The starting design is a nanobody of 126 residues, set against the DNA-binding domain of an RNA polymerase sigma factor 54 protein from Gammaproteobacteria. The structures and effects described here all come from computational prediction, and none has been measured.

Target sequence: MFFSSKVRTLGGGNCSSIVIKSFIKKIINTENHDKPFSDIQISSILNKQGLKVARRTVAKYREEMGFLSSSMRKKNYKLTFKGN

Starting nanobody: QVQLQESGGGLVQAGGSLRLSCAASGGTSGLYYMAWFRQAPGKAREFAAGINAILGLTDYEDSVKGRFTISRDNAKNTMYLQMNSLKPEDTAVYYCAAVGYRDDIDIRDPNDYEYWGKGTQVTVSS

Predicted starting complex, target first:
């Protein structure tokens, strides 16, 4: 048992911040625009997969990558002018 | 509604290999977790391997770790279970399962999965 259950919180084990950031990005890029994932939900998704990442760390990495909070993302999805 | 169809089961000698496939059709865009469960005669259905359909992260029950590999081809909407070094204890009906995102899901709990295939028999002879 290695990757899924041995990957721990930020700074522990085999998982770098780059890897965690890539997963956060994937989660946000595939989210339901009517119900964007909160930082605690993102943390929960990762923890279920054996990536022990606290909500505060998710928030930090999300902000570092330039993604808005879930509430602001929801607002922005509603304001898109492409009309899709 | 999502429909799941397993294939690839059969009879194999101990030490052999099989590859199971689970083809998904219908409204598959909402799926978040997929898994293989197995049920030996007279026993409860148990988790064997799972995959996050979005992230590609995998999870394995300890008794199959290192011998089984789960994977998914997003273009074909098909999940695979490569089963190597098979043992008689691996004899079971193998079920493909899938579910959408839920906050409270236990990815190893069969009761938390919504969609199920009909199963494919795997028999490992000594």
């Amino acid at each position: 048992m290695f990757f899924s259950s041995k990957v721990r919180t930020l700074g522990g084990g085999n998982c770098s911040s780059i890897v965690i950031k890539s997963f956060i990005k994937k989660i946000i890029n595939t989210e339901n625009h009517d119900k964007p994932f909160s930082d605690i939900q993102i943390s929960s998704i990762l923890n279920k997969q054996g990536l022990k990442v606290a909500r505060r760390t998710v928030a930090k990495y999300r902000e570092e990558m330039g993604f808005l909070s879930s509430s602001m993302r929801k607002k922005n999805y509603k304001l898109t002018f492409k009309g899709n | 509604q999502v429909q799941l169809q397993e294939s690839g089961g059969g009879l194999v000698q101990a030490g052999g290999s099989l590859r199971l496939s689970c083809a998904a059709s219908g409204g598959t865009s909402g799926l978040y977790y997929m898994a293989w469960f197995r049920q030996a005669p007279g026993k409860a259905r148990e988790f064997a391997a799972g995959i996050n359909a979005i992230l590609g992260l995998t999870d394995y029950e300890d008794s199959v770790k290192g011998r089984f590999t789960i994977s998914r081809d997003n273009a074909k909407n098909t999940m695979y279970l490569q089963m190597n070094s098979l043992k008689p204890e691996d004899t079971a009906v193998y079920y493909c399962a899938a579910v959408g995102y839920r906050d409270d899901i236990d990815i190893r709990d069969p009761n938390d999965y919504e969609y199920w295939g009909k199963g494919t028999q795997v028999t490992v002879s000594s």

Numbering runs sequentially along each chain, without an antibody scheme. The binder sits on a mostly helical surface. In CDR2, Ile54 rests on the target's Thr30, Leu55 on Phe23, Lys26 and Ile27, and Asn52 on Gln49. The binder's Leu57 lies against Phe23, Gln49 and Leu51, and makes a backbone hydrogen bond to Gln49.

From CDR1, Tyr32 meets the target's Ile45. In CDR3, Tyr101 covers the target's Phe37 and Ile45, Ile105 leans on Lys48, and Asp103 hydrogen-bonds to Gln41 and, through a backbone interaction, to Lys48.

With arginine in place of the binder's Asn52, predicted binding falls sharply. Asparagine sits against the target's Gln49, whereas the variant has no reliable placement on the target. A long, charged side chain may fit poorly where a compact amide was, though without a trustworthy structure that is only an inference.

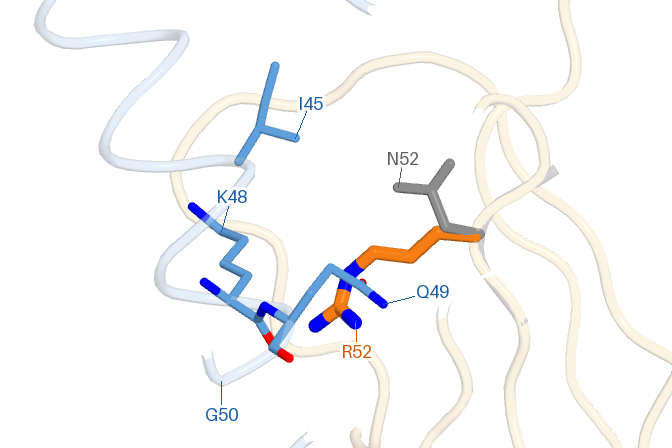
Arginine (new side chain, orange) in place of Asn52 (old, gray), laid onto the earlier design's pose, with the target's Ile45, Lys48 and Gln49 in blue. Dashes in these pictures mark polar contacts in a single prediction; the text goes by what most predictions agree on, which may be fewer bonds.

Next come valine in place of Tyr32, leucine in place of Tyr33, tyrosine in place of Thr58 and valine in place of Tyr101: predicted binding deteriorates badly versus the best design so far. No dependable pose emerges. The variant strips the rings that lay on the target's Ile45 and Phe37, and also alters the binder's lighter contacts around Gln49. Lost aromatic surface is a plausible cause, but no single edit can be blamed.

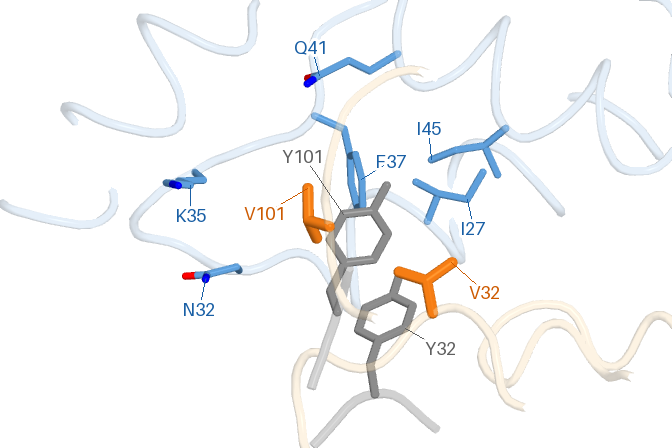
Valines in place of Tyr101 and Tyr32, with the target's Ile27, Phe37, Gln41 and Ile45.

Once the binder has valine in place of Leu55, binding is expected to decrease greatly. Leucine reaches across the target's Phe23, Lys26 and Ile27, and the valine variant cannot be placed with confidence. Valine is also hydrophobic, but it is shorter and branches next to the backbone, so it probably cannot span that patch.

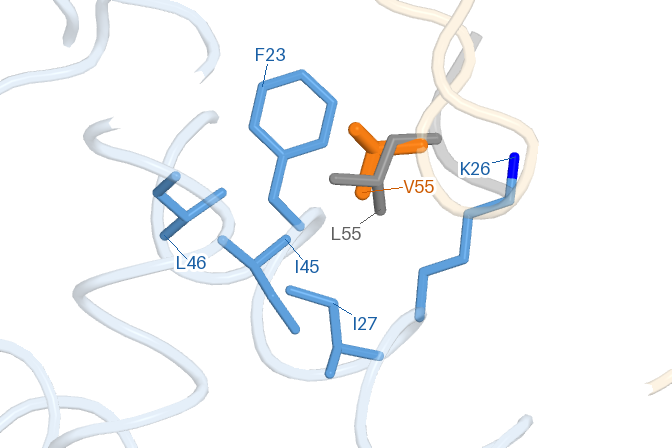
Valine in place of Leu55, with the target's Phe23, Lys26 and Ile27.

With serine in place of Tyr101, predicted binding drops steeply. The position of the binder becomes uncertain. Serine keeps a hydroxyl but has no ring, and presumably offers little cover for the target's hydrophobic Phe37 and Ile45.

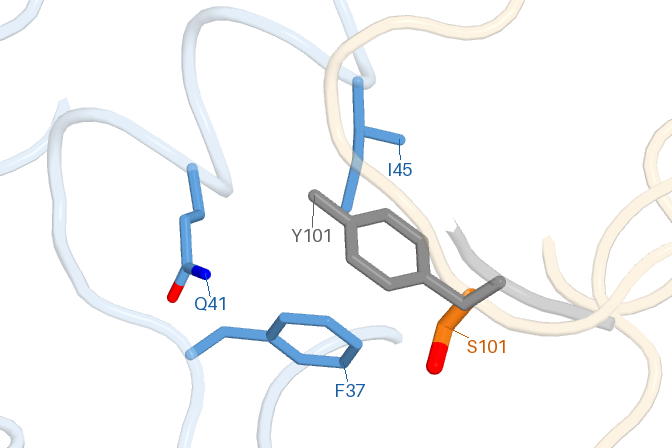
Serine in place of Tyr101, with the target's Phe37, Gln41 and Ile45.

Leucine in place of Ile105 gives weaker modelled binding than the best design so far. Isoleucine lies against the target's Lys48, whose hydrocarbon stem makes a useful surface despite its charged tip. Leucine only grazes it, and the binder shifts. Ile54 moves from the target's Thr30 to Lys26 and Ile27, Leu55 leaves Lys26, and Leu57 loses its backbone hydrogen bond to Gln49. As the two side chains are isomers, shape seems to be what matters.

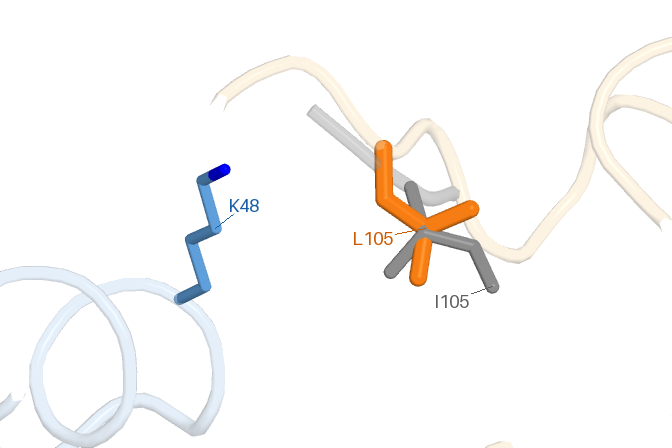
Leucine in place of Ile105, with the target's Lys48.

For the variant with phenylalanine in place of Tyr101, binding is expected to decrease. The ring still covers the target's Phe37 and Ile45, although the binder's Asn52 loses its contact with Gln49. The penalty is smaller than with serine, suggesting that the ring does much of the work. The contacts do not show why the hydroxyl helps.

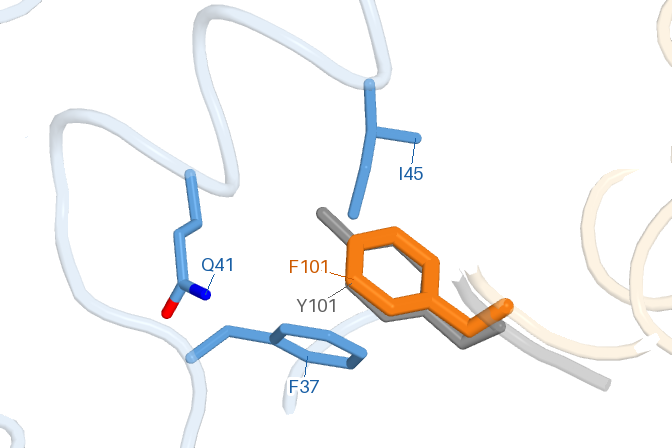
Phenylalanine in place of Tyr101, with the target's Phe37, Gln41 and Ile45.

With valine in place of Ile107, predicted binding falls. Isoleucine only brushes the target's Lys48 and Gln49, but valine makes no consistent contact, and the binder moves. Ile54 trades the target's Thr30 for Ile27 and Phe37, and Tyr101 picks up Gln41. Meanwhile Leu55 comes off Lys26 and Leu57 loses its backbone hydrogen bond. Even a light contact in CDR3 may help hold CDR2 in register.

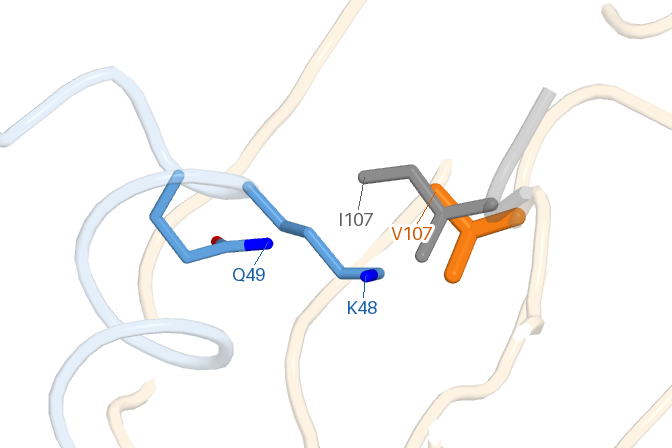
Valine in place of Ile107, with the target's Lys48 and Gln49.

Threonine in place of Asp59 improves predicted binding over the best design so far. Aspartate has no lasting contact with the target, while threonine lightly meets Gln49. A small, neutral polar group may suit the edge of the interface better than an unpaired charge. This edit is carried forward.

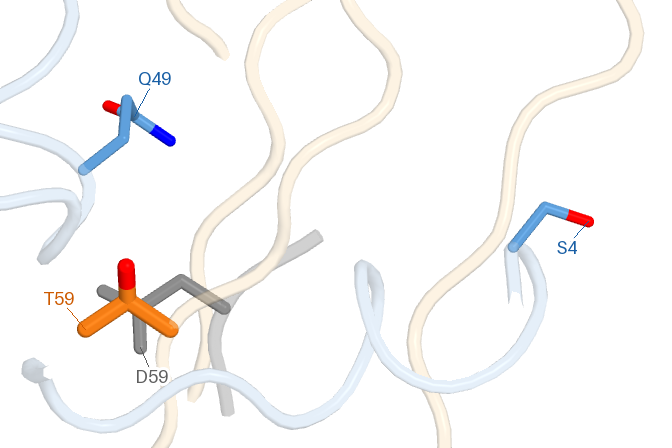
Threonine in place of Asp59, with the target's Ser4 and Gln49.

When phenylalanines stand in place of Tyr32, Asn52 and Leu57, along with leucine in place of Tyr101, binding is expected to decrease greatly. The prediction settles on no credible arrangement. Bulky rings may crowd the target's Gln49 and Phe23, while Phe37 and Ile45 lose the ring of the binder's Tyr101. These effects cannot be separated.

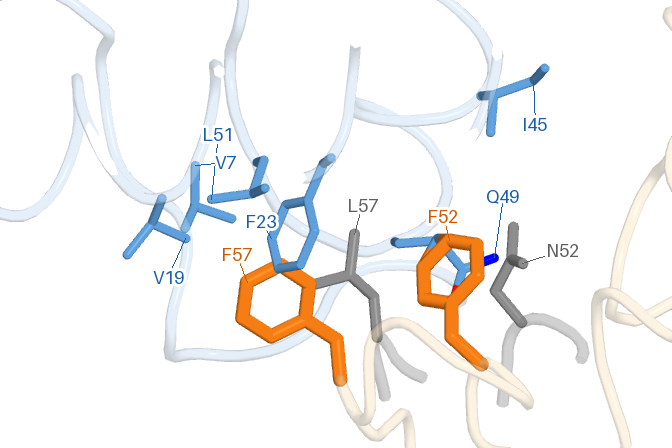
Phenylalanines in place of Leu57 and Asn52, with the target's Phe23, Ile45, Gln49 and Leu51.

With leucine in place of Tyr33, phenylalanines in place of Tyr101 and Ile105, and proline in place of Ile107, predicted binding falls a long way. Again the pose is unreliable. The edit at 101 was already unfavorable alone, and the others all alter binder residues near the target's Lys48. That surface may tolerate little reshaping, but each edit's share is unknown.

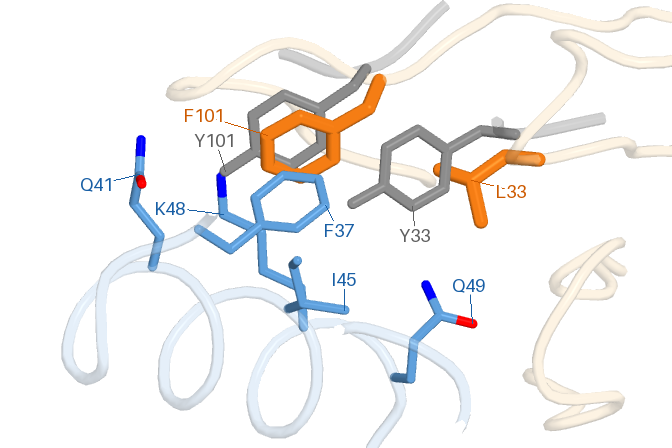
Phenylalanine in place of Tyr101 and leucine in place of Tyr33, with the target's Phe37, Ile45, Lys48 and Gln49.

Serine in place of Asn52 leaves modelled binding far below the best design so far. The contact with the target's Gln49 gives way to a complex that cannot be confidently modelled. Since both a shorter polar side chain and the longer arginine fare badly, the position probably needs asparagine's particular reach and amide group.

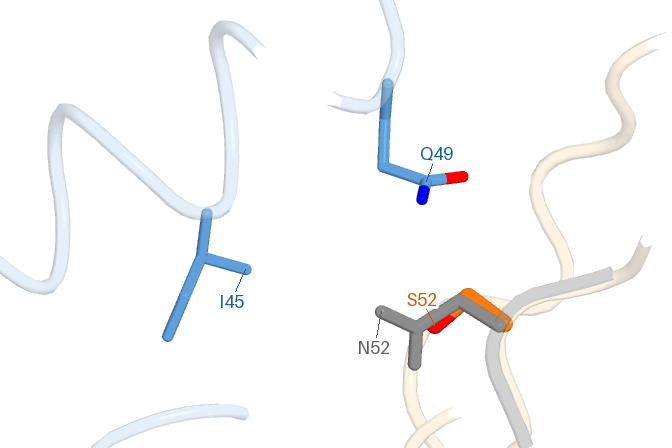
Serine in place of Asn52, with the target's Ile45 and Gln49.

Once leucine is in place of the binder's Gly50, binding is expected to increase. Glycine makes no regular contact, and leucine itself only skims the target's Gln49. However, the binder's Asn52 and Thr59 now hydrogen-bond to that glutamine. The added bulk may fill a gap and steady its polar neighbors. The leucine joins Thr59 in the best design so far.

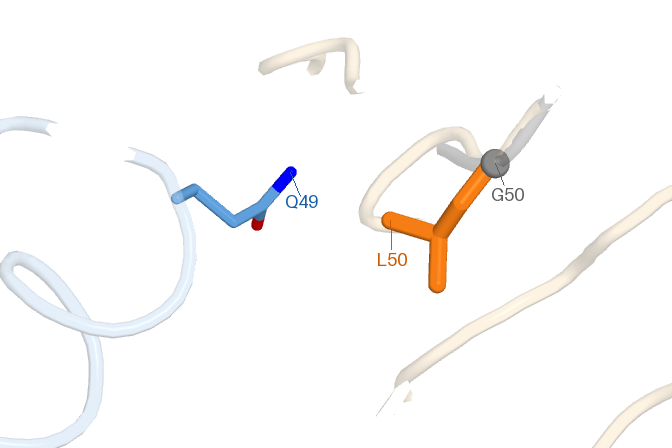
Leucine in place of the binder's Gly50, with the target's Gln49.

With leucine in place of Ala53, valine in place of Ile54, proline in place of Thr58 and leucine in place of Ile107, predicted binding rises. Val54 keeps the target's Thr30 and adds Lys26. Position 53 still stays clear of the target, and Pro58 grazes Gln49 as threonine did. Leu107 rests on Lys48, as Ile107 had come to do in the preceding design.

The binder's Asn52 and Thr59 lose their hydrogen bonds to Gln49, although Asn52 stays against it, and Leu57 leaves the target's Leu51. Those bonds are evidently not required for a better prediction. A closer fit at 54 or a stiffer loop from proline might compensate, but neither is isolated. All four edits are kept.

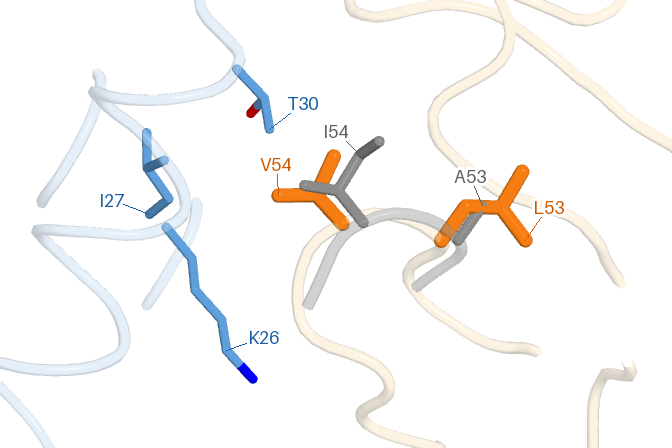
Valine in place of Ile54 and leucine in place of Ala53, with the target's Lys26, Ile27 and Thr30.

Proline in place of Thr59 makes predicted binding much worse than the best design so far. Threonine lightly touches the target's Lys48 and Gln49, and proline presses more firmly on Gln49. But the binder shifts, its Leu57 loses its packing against Gln49, and its Tyr60 meets the target's Arg8. Proline restricts the backbone and lacks an amide hydrogen, which may distort this stretch directly after Pro58.

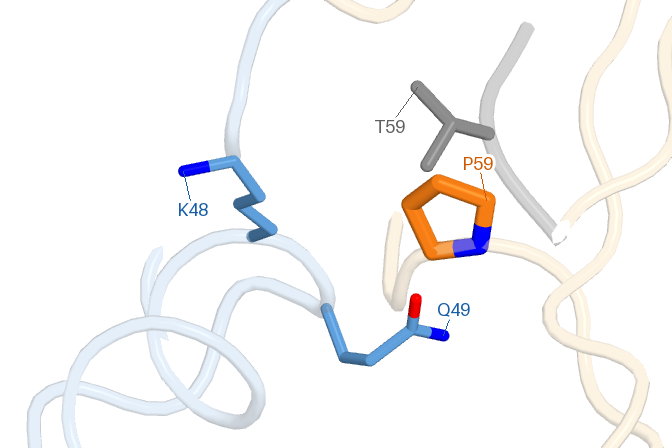
Proline in place of Thr59, with the old binder laid onto the new pose beside the target's Lys48 and Gln49.

Given glycine in place of Leu50, aspartate in place of Thr59, valine in place of Ile105 and threonine in place of Leu107, binding is expected to decrease substantially. None of the new residues keeps a stable contact with the target's Lys48 or Gln49. The binder slides, taking Asn52 off Gln49 and Val54 from Lys26 and Thr30 to Ile27 and Phe37, while Leu55 gains a backbone hydrogen bond to Lys26. Undoing two earlier gains and shortening the CDR3 side chains may both contribute.

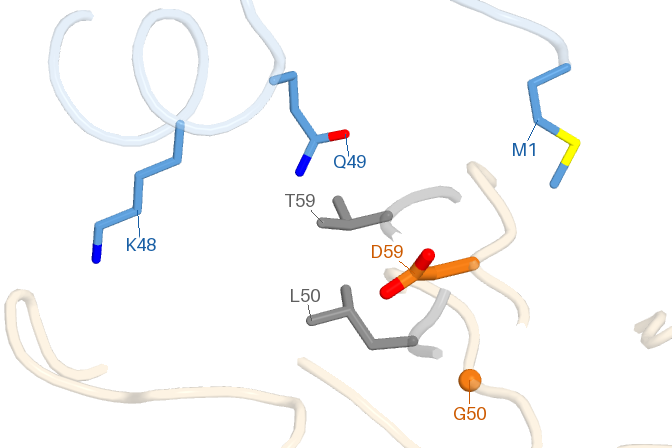
Aspartate in place of Thr59 and glycine in place of Leu50, with the target's Met1, Lys48 and Gln49.

With isoleucine in place of Tyr33, predicted binding falls sharply. Tyrosine makes glancing contact with the target's Ile45, Lys48 and Gln49, and isoleucine holds none of it. The binder's Val54 exchanges Lys26 and Thr30 for Ile27, while Leu55 leaves Lys26 and picks up Leu46 and Gln49. The ring may support the surrounding loops more than its light contacts suggest.

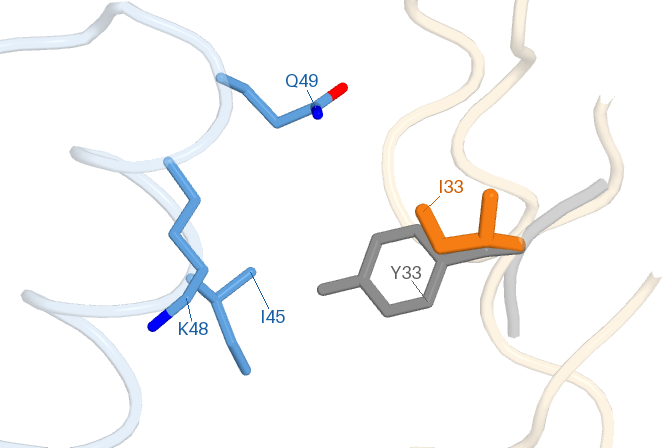
Isoleucine in place of Tyr33, with the target's Ile45, Lys48 and Gln49.

The best design overall carries Leu50, Leu53, Val54, Pro58, Thr59 and Leu107. Its predicted binding is far better than that of the start, and its interface is modelled with confidence.

Final nanobody: QVQLQESGGGLVQAGGSLRLSCAASGGTSGLYYMAWFRQAPGKAREFAALINLVLGLPTYEDSVKGRFTISRDNAKNTMYLQMNSLKPEDTAVYYCAAVGYRDDIDLRDPNDYEYWGKGTQVTVSS

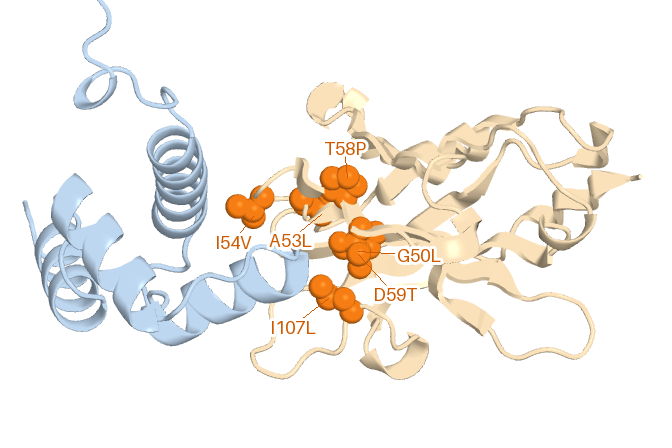
The whole final complex, with the target in pale blue, the binder in pale orange and side chains that differ from the start as orange spheres.

The predictions favor a binder that covers the target's hydrophobic patches with closely matched shapes. The target's Phe37 and Ile45 take the rings of Tyr32 and Tyr101, with tyrosine preferred over phenylalanine or serine at 101. The helix bearing Phe23, Lys26, Ile27 and Thr30 takes aliphatic side chains: Val54, Leu57 and a full-length leucine at 55. The target's Lys48 favors isoleucine at 105 and leucine or isoleucine at 107. Asp103 keeps its hydrogen bond to Gln41, though it was never varied.

Around the target's Gln49, the predictions favor asparagine at 52, leucine at 50, threonine at 59 and an intact backbone hydrogen bond from Leu57. They disfavor resizing Asn52, shortening the side chains at 55 or 107, putting proline at 59, and removing the ring of Tyr33, however slight its contacts look.